Researcher: The target is a DUF2190 family protein from Hyphomicrobiales.

Target sequence: MRNFIQPGKVITAVAPSGGVVSGGFYKIGAFFGIATTTKAVGENFELDISGGVYELPKTSAEGWAFGDTIYATSGGLMTTVSSGNTKVGTAAAIAANPSGSGLVKLNNNF

Starting minibinder: SNPFLAARVEEFKDFVAALESGKTSPREAERVMRSELRFFRRFIRALAEIPGNREDVRMARRAVRRFVRRLRRIIRRLRRRARQ

The predicted pose of the binder on its target:
Amino acid sequence: MRNFIQPGKVITAVAPSGGVVSGGFYKIGAFFGIATTTKAVGENFELDISGGVYELPKTSAEGWAFGDTIYATSGGLMTTVSSGNTKVGTAAAIAANPSGSGLVKLNNNF
Amino acid sequence: SNPFLAARVEEFKDFVAALESGKTSPREAERVMRSELRFFRRFIRALAEIPGNREDVRMARRAVRRFVRRLRRIIRRLRRRARQ
């Protein structure tokens, strides 16, 4: 297999400004996912891009319905607002308005 | 500085302001406060382990303490009204 490198569920990326913390949501170029390690800026880290359902911090003054489209702000907060934000997944549960976190099924194809 | 930390601090500030201006029940306000604090404190603790974030973490902790005090006053006020 000359062109196979790895399964592609976890990729190595370079930690951005401020570093990364394990369990945090990060967008690295067009990739996004959950850091599996904690690293300082400029160090290599592993980003889980396989998708899954995660409890993630959200914009507080929003309610979510099951199945709502979820976007990430530039600061890594989950929101239903599409303008200026990156489409990242789907609400996997109702979230109250207000609430500090919500369940998101991450979609790594965008 | 850390853009994710800055965003989290600003969101917590906005959350406190929204509760202050809204008609949220004392029970719901307390529940959301506990949830927000749990996520924010976990994030700050993890960031404090990364070299180079010390000043940003110190500033964020200070800001959170101010907002928590303000939020607790709001909740106490709402509870007093609910008992009348």

Modeller: All structures and binding effects here come from computation, not measurement.

Researcher: The first step changes binder Ile50 to Asp. Beneficial, detrimental or neutral?

Modeller: Strongly detrimental, by prediction. Ile50, in the loop after helix 2, rests against target Gly19, Thr38, Lys39 and Ala40. With Asp, no reliable binding arrangement emerges, probably because a short, charged side chain cannot replace that hydrophobic cover.

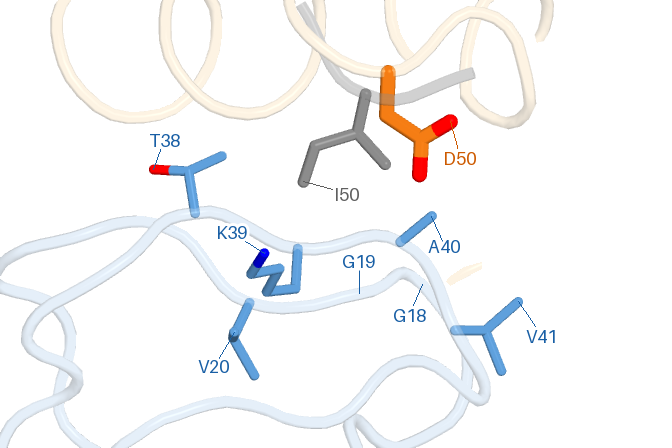
Ile50 to Asp, overlaid on the parent's pose near target Gly19, Thr38, Lys39 and Ala40, with the old side chain gray, the new orange and the target blue. These views use one predicted model apiece and draw its polar contacts as dashes; the text follows the consensus of the predictions, so the two can differ.

Researcher: Phe4 to Ile, Phe43 to Tyr and Ile74 to Leu together: keep, cut or indifferent?

Modeller: Keep; predicted binding improves greatly, making this the parent. On helix 1, Ile4 retains target Tyr26 but loses Gly75 and Gly76. On helix 2, Tyr43 only grazes target Val21, while position 74, on helix 3, makes no lasting contact either way. Elsewhere, binder Phe15 gains target Ser99, Ala18 gains Pro98, and Glu36 hydrogen-bonds to Gly100's backbone, though other contacts disappear. No single substitution can take the credit.

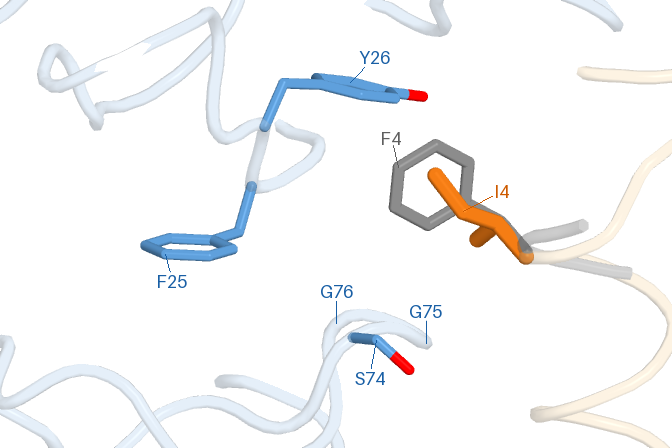
Phe4 to Ile, beside target Tyr26, Gly75 and Gly76.

Researcher: True or false: Ala46 to Gly, in helix 2, strengthens binding.

Modeller: False; modelled binding weakens. Alanine's methyl sits against target Val21, which glycine scarcely reaches. Losing that contact and some helix stability probably outweighs a new salt bridge from binder Arg38 to target Glu55.

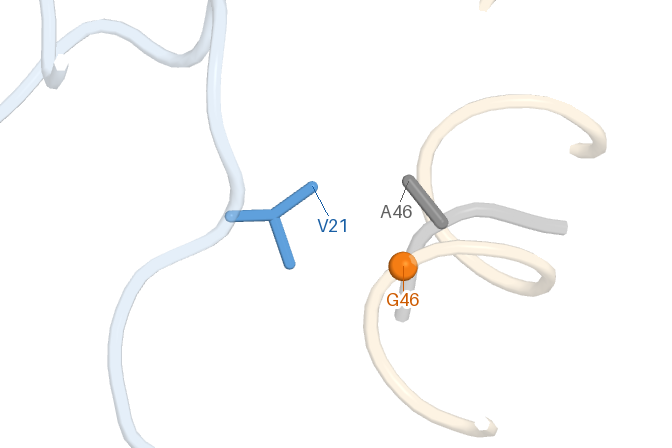
Ala46 to Gly, beside target Val21.

Researcher: How would you label Phe39 to Leu, also in helix 2?

Modeller: Detrimental, as computed. The ring lies across target strand residues Glu55, Leu56, Pro57 and Ser101. Leucine only brushes Glu55, Gly100 and Ser101, suggesting this surface needs a broader side chain.

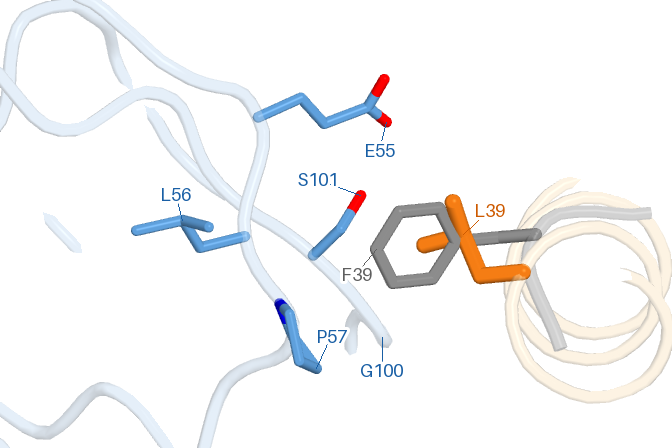
Phe39 to Leu, with target Glu55, Leu56, Pro57 and Ser101.

Researcher: What's your call on Asp14 to Asn, in helix 1?

Modeller: Keep; expected binding improves, and this becomes the parent. Both side chains just skim target Ser60, so contacts don't explain the gain. Removing a negative charge near binder Glu11 may help.

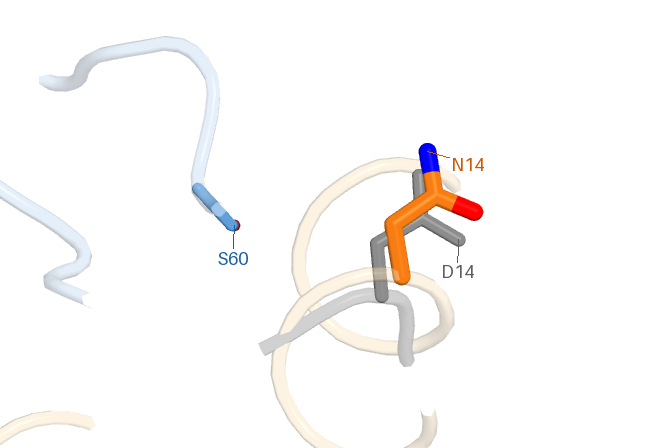
Asp14 to Asn, near target Ser60.

Researcher: Does Arg8 to Leu, in helix 1, strengthen binding?

Modeller: No, predicted binding is much weaker. Arginine lies against target Pro57, whereas leucine holds no contact, perhaps lacking the reach. Binder Tyr43 picks up Pro57 without rescuing the design.

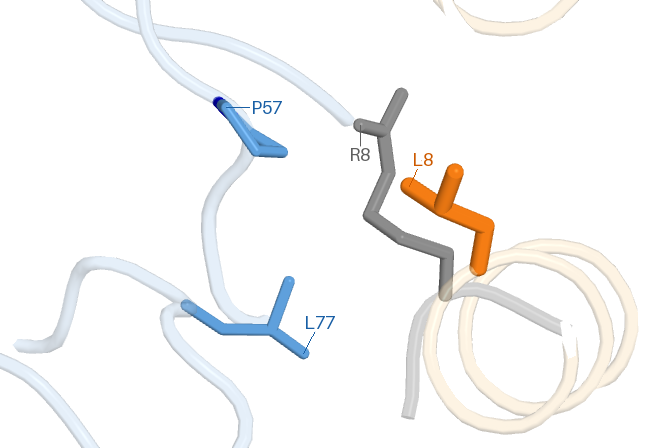
Arg8 to Leu, with target Pro57 and Leu77.

Researcher: Which label fits Asn2 to Thr, in the N-terminal loop?

Modeller: Strongly detrimental in the model. Both touch target Gly18, but binder Ser1 loses its hydrogen bond to target Ser17, and Glu11 loses hydrogen bonds to Ser60. Although binder Ile4 gains contacts, threonine's branching may unsettle the start of helix 1.

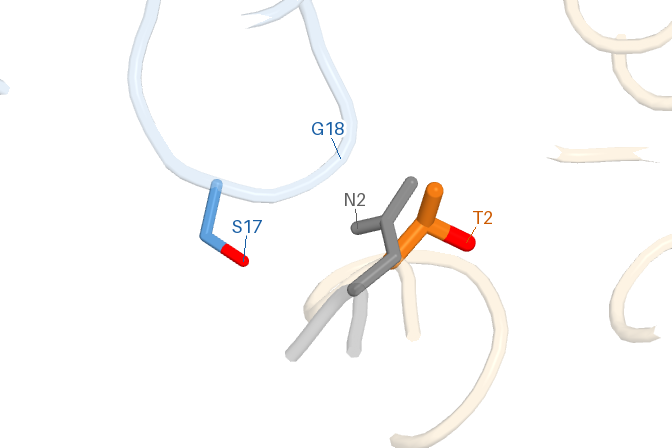
Asn2 to Thr, beside target Ser17 and Gly18.

Researcher: Keep or cut Ile50 to Ala?

Modeller: Cut; computed binding worsens. Alanine retains target Thr38 and Lys39 but loses Gly19 and Ala40. The binder moves, and its Phe15 leaves target Ser60 and Ser99. Together with the Asp result, this suggests the position needs hydrophobic bulk.

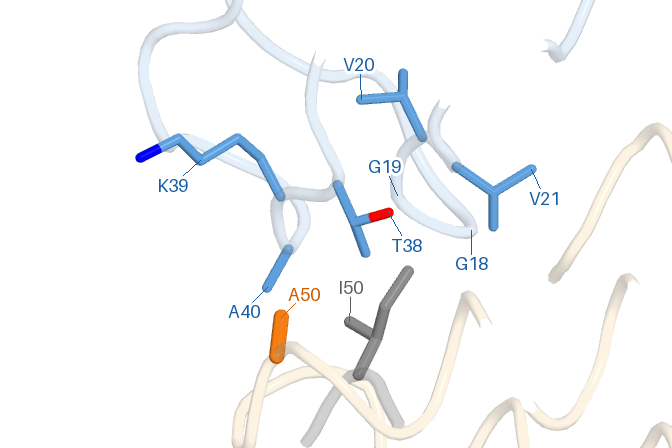
Ile50 to Ala, with target Gly19, Thr38, Lys39 and Ala40.

Researcher: True or false: Ser1 to Gln strengthens binding.

Modeller: False; predicted binding is essentially unchanged, so Ser1 stays. This terminal residue hydrogen-bonds to target Ser17 through its backbone, which glutamine supplies equally well.

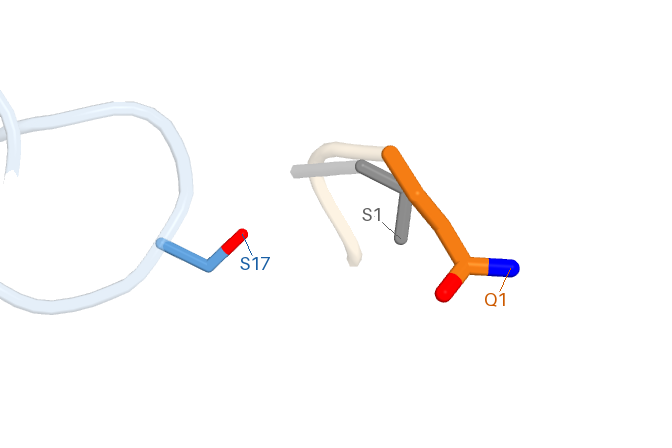
Ser1 to Gln, beside target Ser17.

Researcher: Is Ala46 to Pro beneficial, detrimental or neutral?

Modeller: The prediction is strongly detrimental. Proline still meets target Val21, but binder Ile50 loses target Gly19. Lacking a backbone NH, proline probably distorts helix 2. Like glycine, it is a poor helix former.

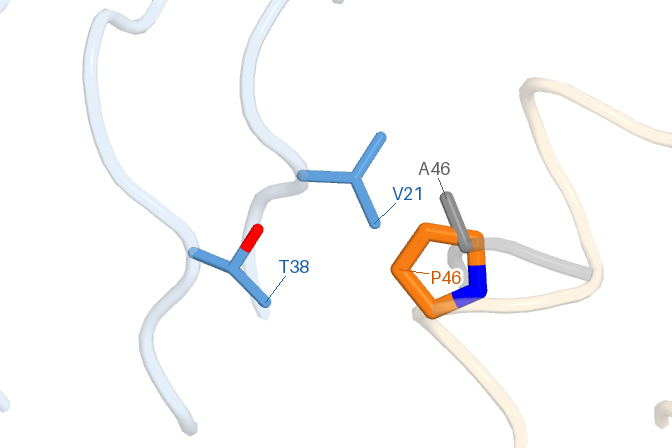
Ala46 to Pro, with target Val21 and Thr38.

Researcher: And your call on its neighbour, Leu47 to Phe?

Modeller: Cut; modelled binding worsens sharply. Either side chain contacts target Val21, but binder Tyr43 now loses its touch there. The larger ring may crowd the group around that valine.

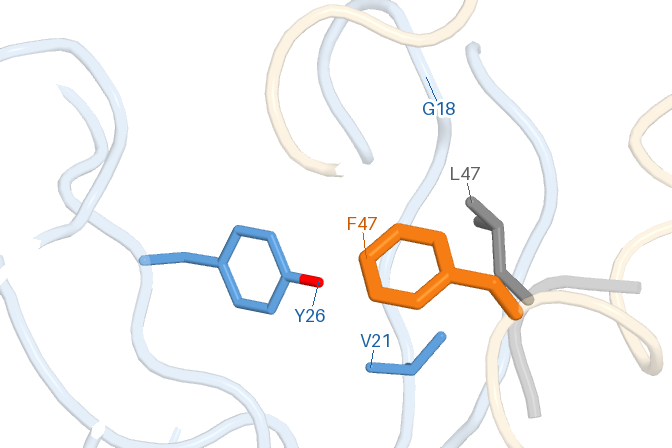
Leu47 to Phe, with target Gly18, Val21 and Tyr26.

Researcher: Do Pro3 to Ser, Phe15 to Ile and Leu47 to Asp together strengthen binding?

Modeller: No, they are predicted to weaken it greatly, leaving no dependable docking. In the parent, helix 1's Pro3 grazes target Ser17 and its Phe15 covers Ser60, Pro98 and Ser99, while Leu47 meets Val21. Losing the ring or putting charge against valine could hurt, but the effects can't be separated.

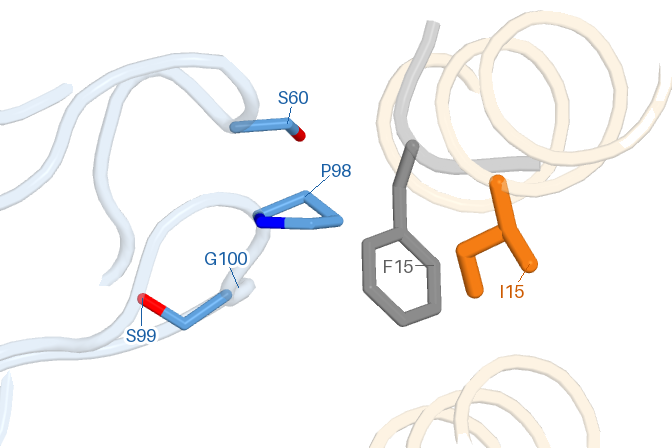
Phe15 to Ile, overlaid on the parent's pose near target Ser60, Pro98 and Ser99.

Researcher: What label does Arg8 to Phe get?

Modeller: Strongly detrimental, as modelled. Like leucine, phenylalanine fails to hold target Pro57. The binder repositions, with its Phe15 leaving target Pro98 and Ser99. Hydrophobicity apparently cannot replace arginine's long, flexible, charged side chain.

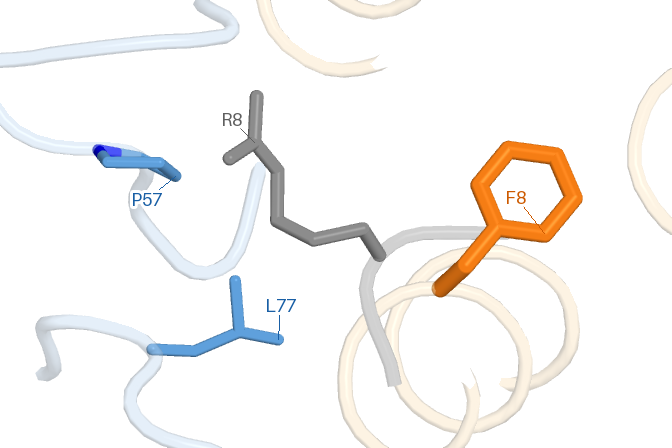
Arg8 to Phe, with target Pro57 and Leu77.

Researcher: Keep or cut the combination of Ala7 to Trp, Arg8 to Met and Glu36 to Ala?

Modeller: Cut; expected binding falls steeply, and no credible complex forms. In the parent, Ala7 on helix 1 nestles against target Gly75, Arg8 meets Pro57, and Glu36 on helix 2 bonds to Gly100. Tryptophan may not fit, and losing arginine has already proved costly, but no culprit is isolated.

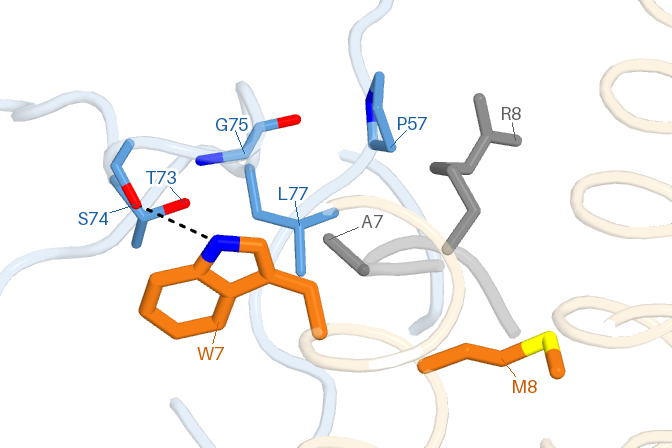
Ala7 to Trp and Arg8 to Met, with target Pro57, Gly75 and Leu77.

Researcher: True or false: combining Asn2 to Ile, Asn14 to His and Leu47 to Thr strengthens binding.

Modeller: False; computed binding is far weaker. Ile2 and Thr47 keep only faint contact with target Gly18 and Val21 respectively, and His14 leaves Ser60. Binder Ser1 and Glu11 also lose hydrogen bonds, echoing Asn2 to Thr, though any of these substitutions could contribute.

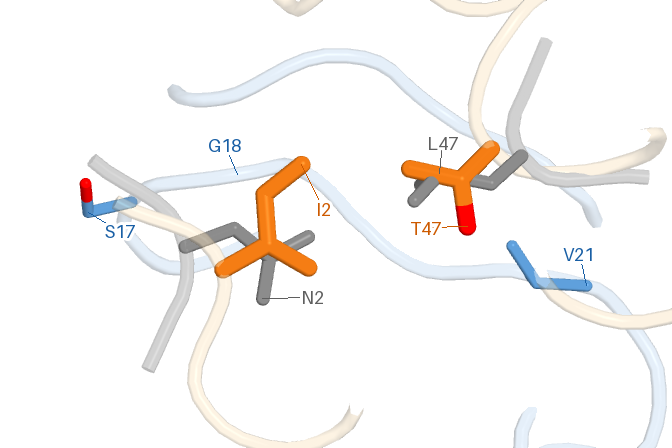
Asn2 to Ile and Leu47 to Thr, with target Ser17, Gly18 and Val21.

Researcher: How would you label Glu11 to Tyr, in helix 1?

Modeller: Strongly detrimental, by prediction. Glutamate fits against target Thr59, Ser60 and Leu77, hydrogen-bonding to Ser60's backbone and side chain. Tyrosine gives up those bonds and lies against Ser60, Pro98, Ser99 and Gly100 as the binder shifts. The carboxylate seems to anchor the helix.

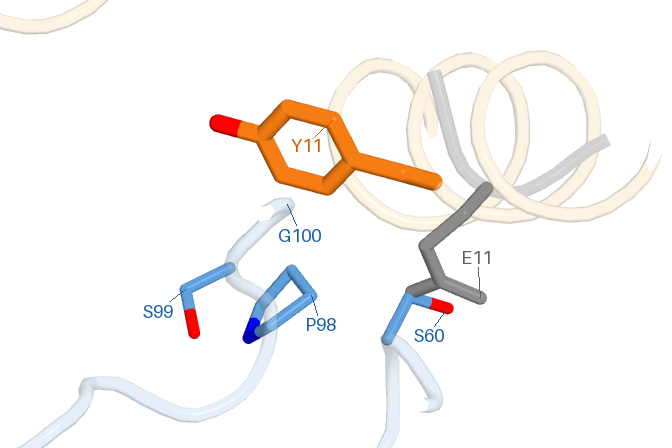
Glu11 to Tyr, with the old binder overlaid on the new pose near target Ser60, Pro98, Ser99 and Gly100.

Researcher: What's the call on Glu36 to Tyr?

Modeller: Keep; predicted binding improves, giving a new parent. Glutamate's hydrogen bond to target Gly100's backbone goes, but tyrosine rests on both Ser99 and Gly100. A flat ring plausibly covers this loop of small residues better.

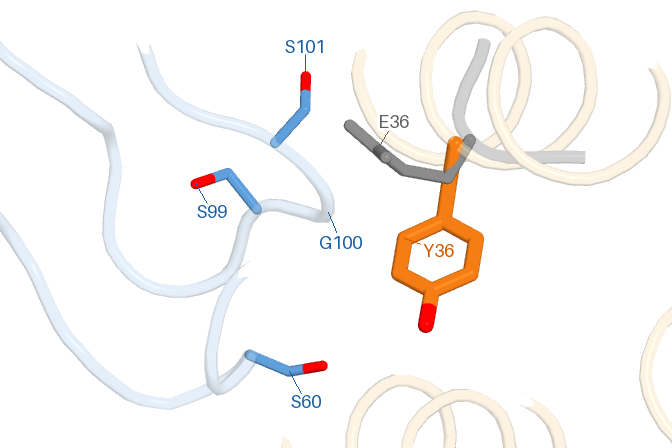
Glu36 to Tyr, beside target Ser99 and Gly100.

Researcher: Does Asn53 to Gln, in helix 3, strengthen binding?

Modeller: No; modelled binding is about level, so Asn53 stays. Its hydrogen bond to target Gly18's backbone becomes simple contact. Binder Ser1 and Asn2 gain bonds to Gly18 while Ile4 loses target Tyr26, changes that may cancel out.

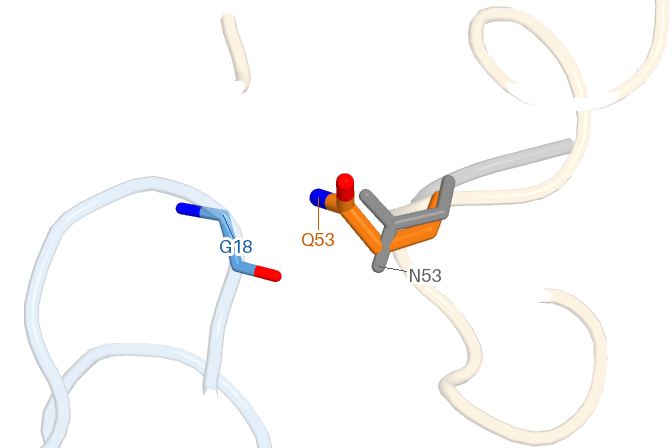
Asn53 to Gln, beside target Gly18.

Researcher: Which design comes out best overall?

Modeller: The one carrying Phe4 to Ile, Asp14 to Asn, Glu36 to Tyr, Phe43 to Tyr and Ile74 to Leu. It is predicted to bind far better than the start, with a confidently modelled interface.

Final sequence: SNPILAARVEEFKNFVAALESGKTSPREAERVMRSYLRFFRRYIRALAEIPGNREDVRMARRAVRRFVRRLRRLIRRLRRRARQ

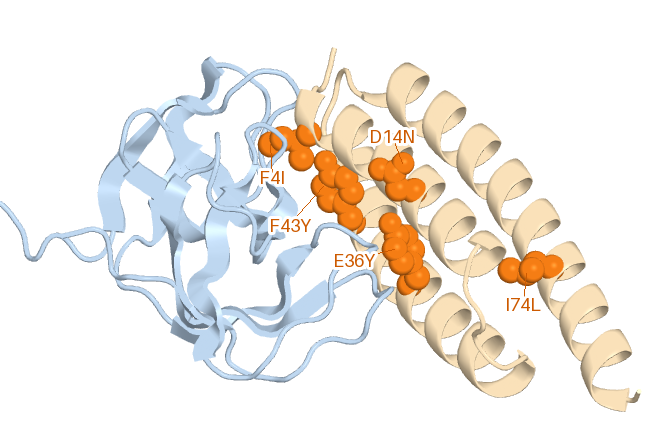
The final complex, with the target pale blue, the binder pale orange and side chains that differ from the start as orange spheres.

Researcher: So what does this target want from a binder?

Modeller: Along helix 1, the predictions favor Glu11 hydrogen-bonding to target Ser60 and Arg8 reaching Pro57, preceded by Asn2 against Gly18. Neutral Asn is preferred to Asp at binder position 14. Ala7 and Phe15 also sit in the interface, but are only changed in combinations.

On helix 2, they favor aromatic rings: Phe39 across target Glu55 to Pro57, and Tyr36 over Ser99 and Gly100. Target Val21 suits closely fitted aliphatic side chains, binder Ala46 and Leu47, while bulky Ile50 covers target Gly19, Thr38 and Ala40. Binder positions 1 and 53 tolerate glutamine.

The predictions argue against helix breakers at binder position 46, a ring at 47, a smaller side chain at 39, a small or acidic one at 50, threonine at 2, and trading Arg8 or Glu11 for hydrophobic bulk.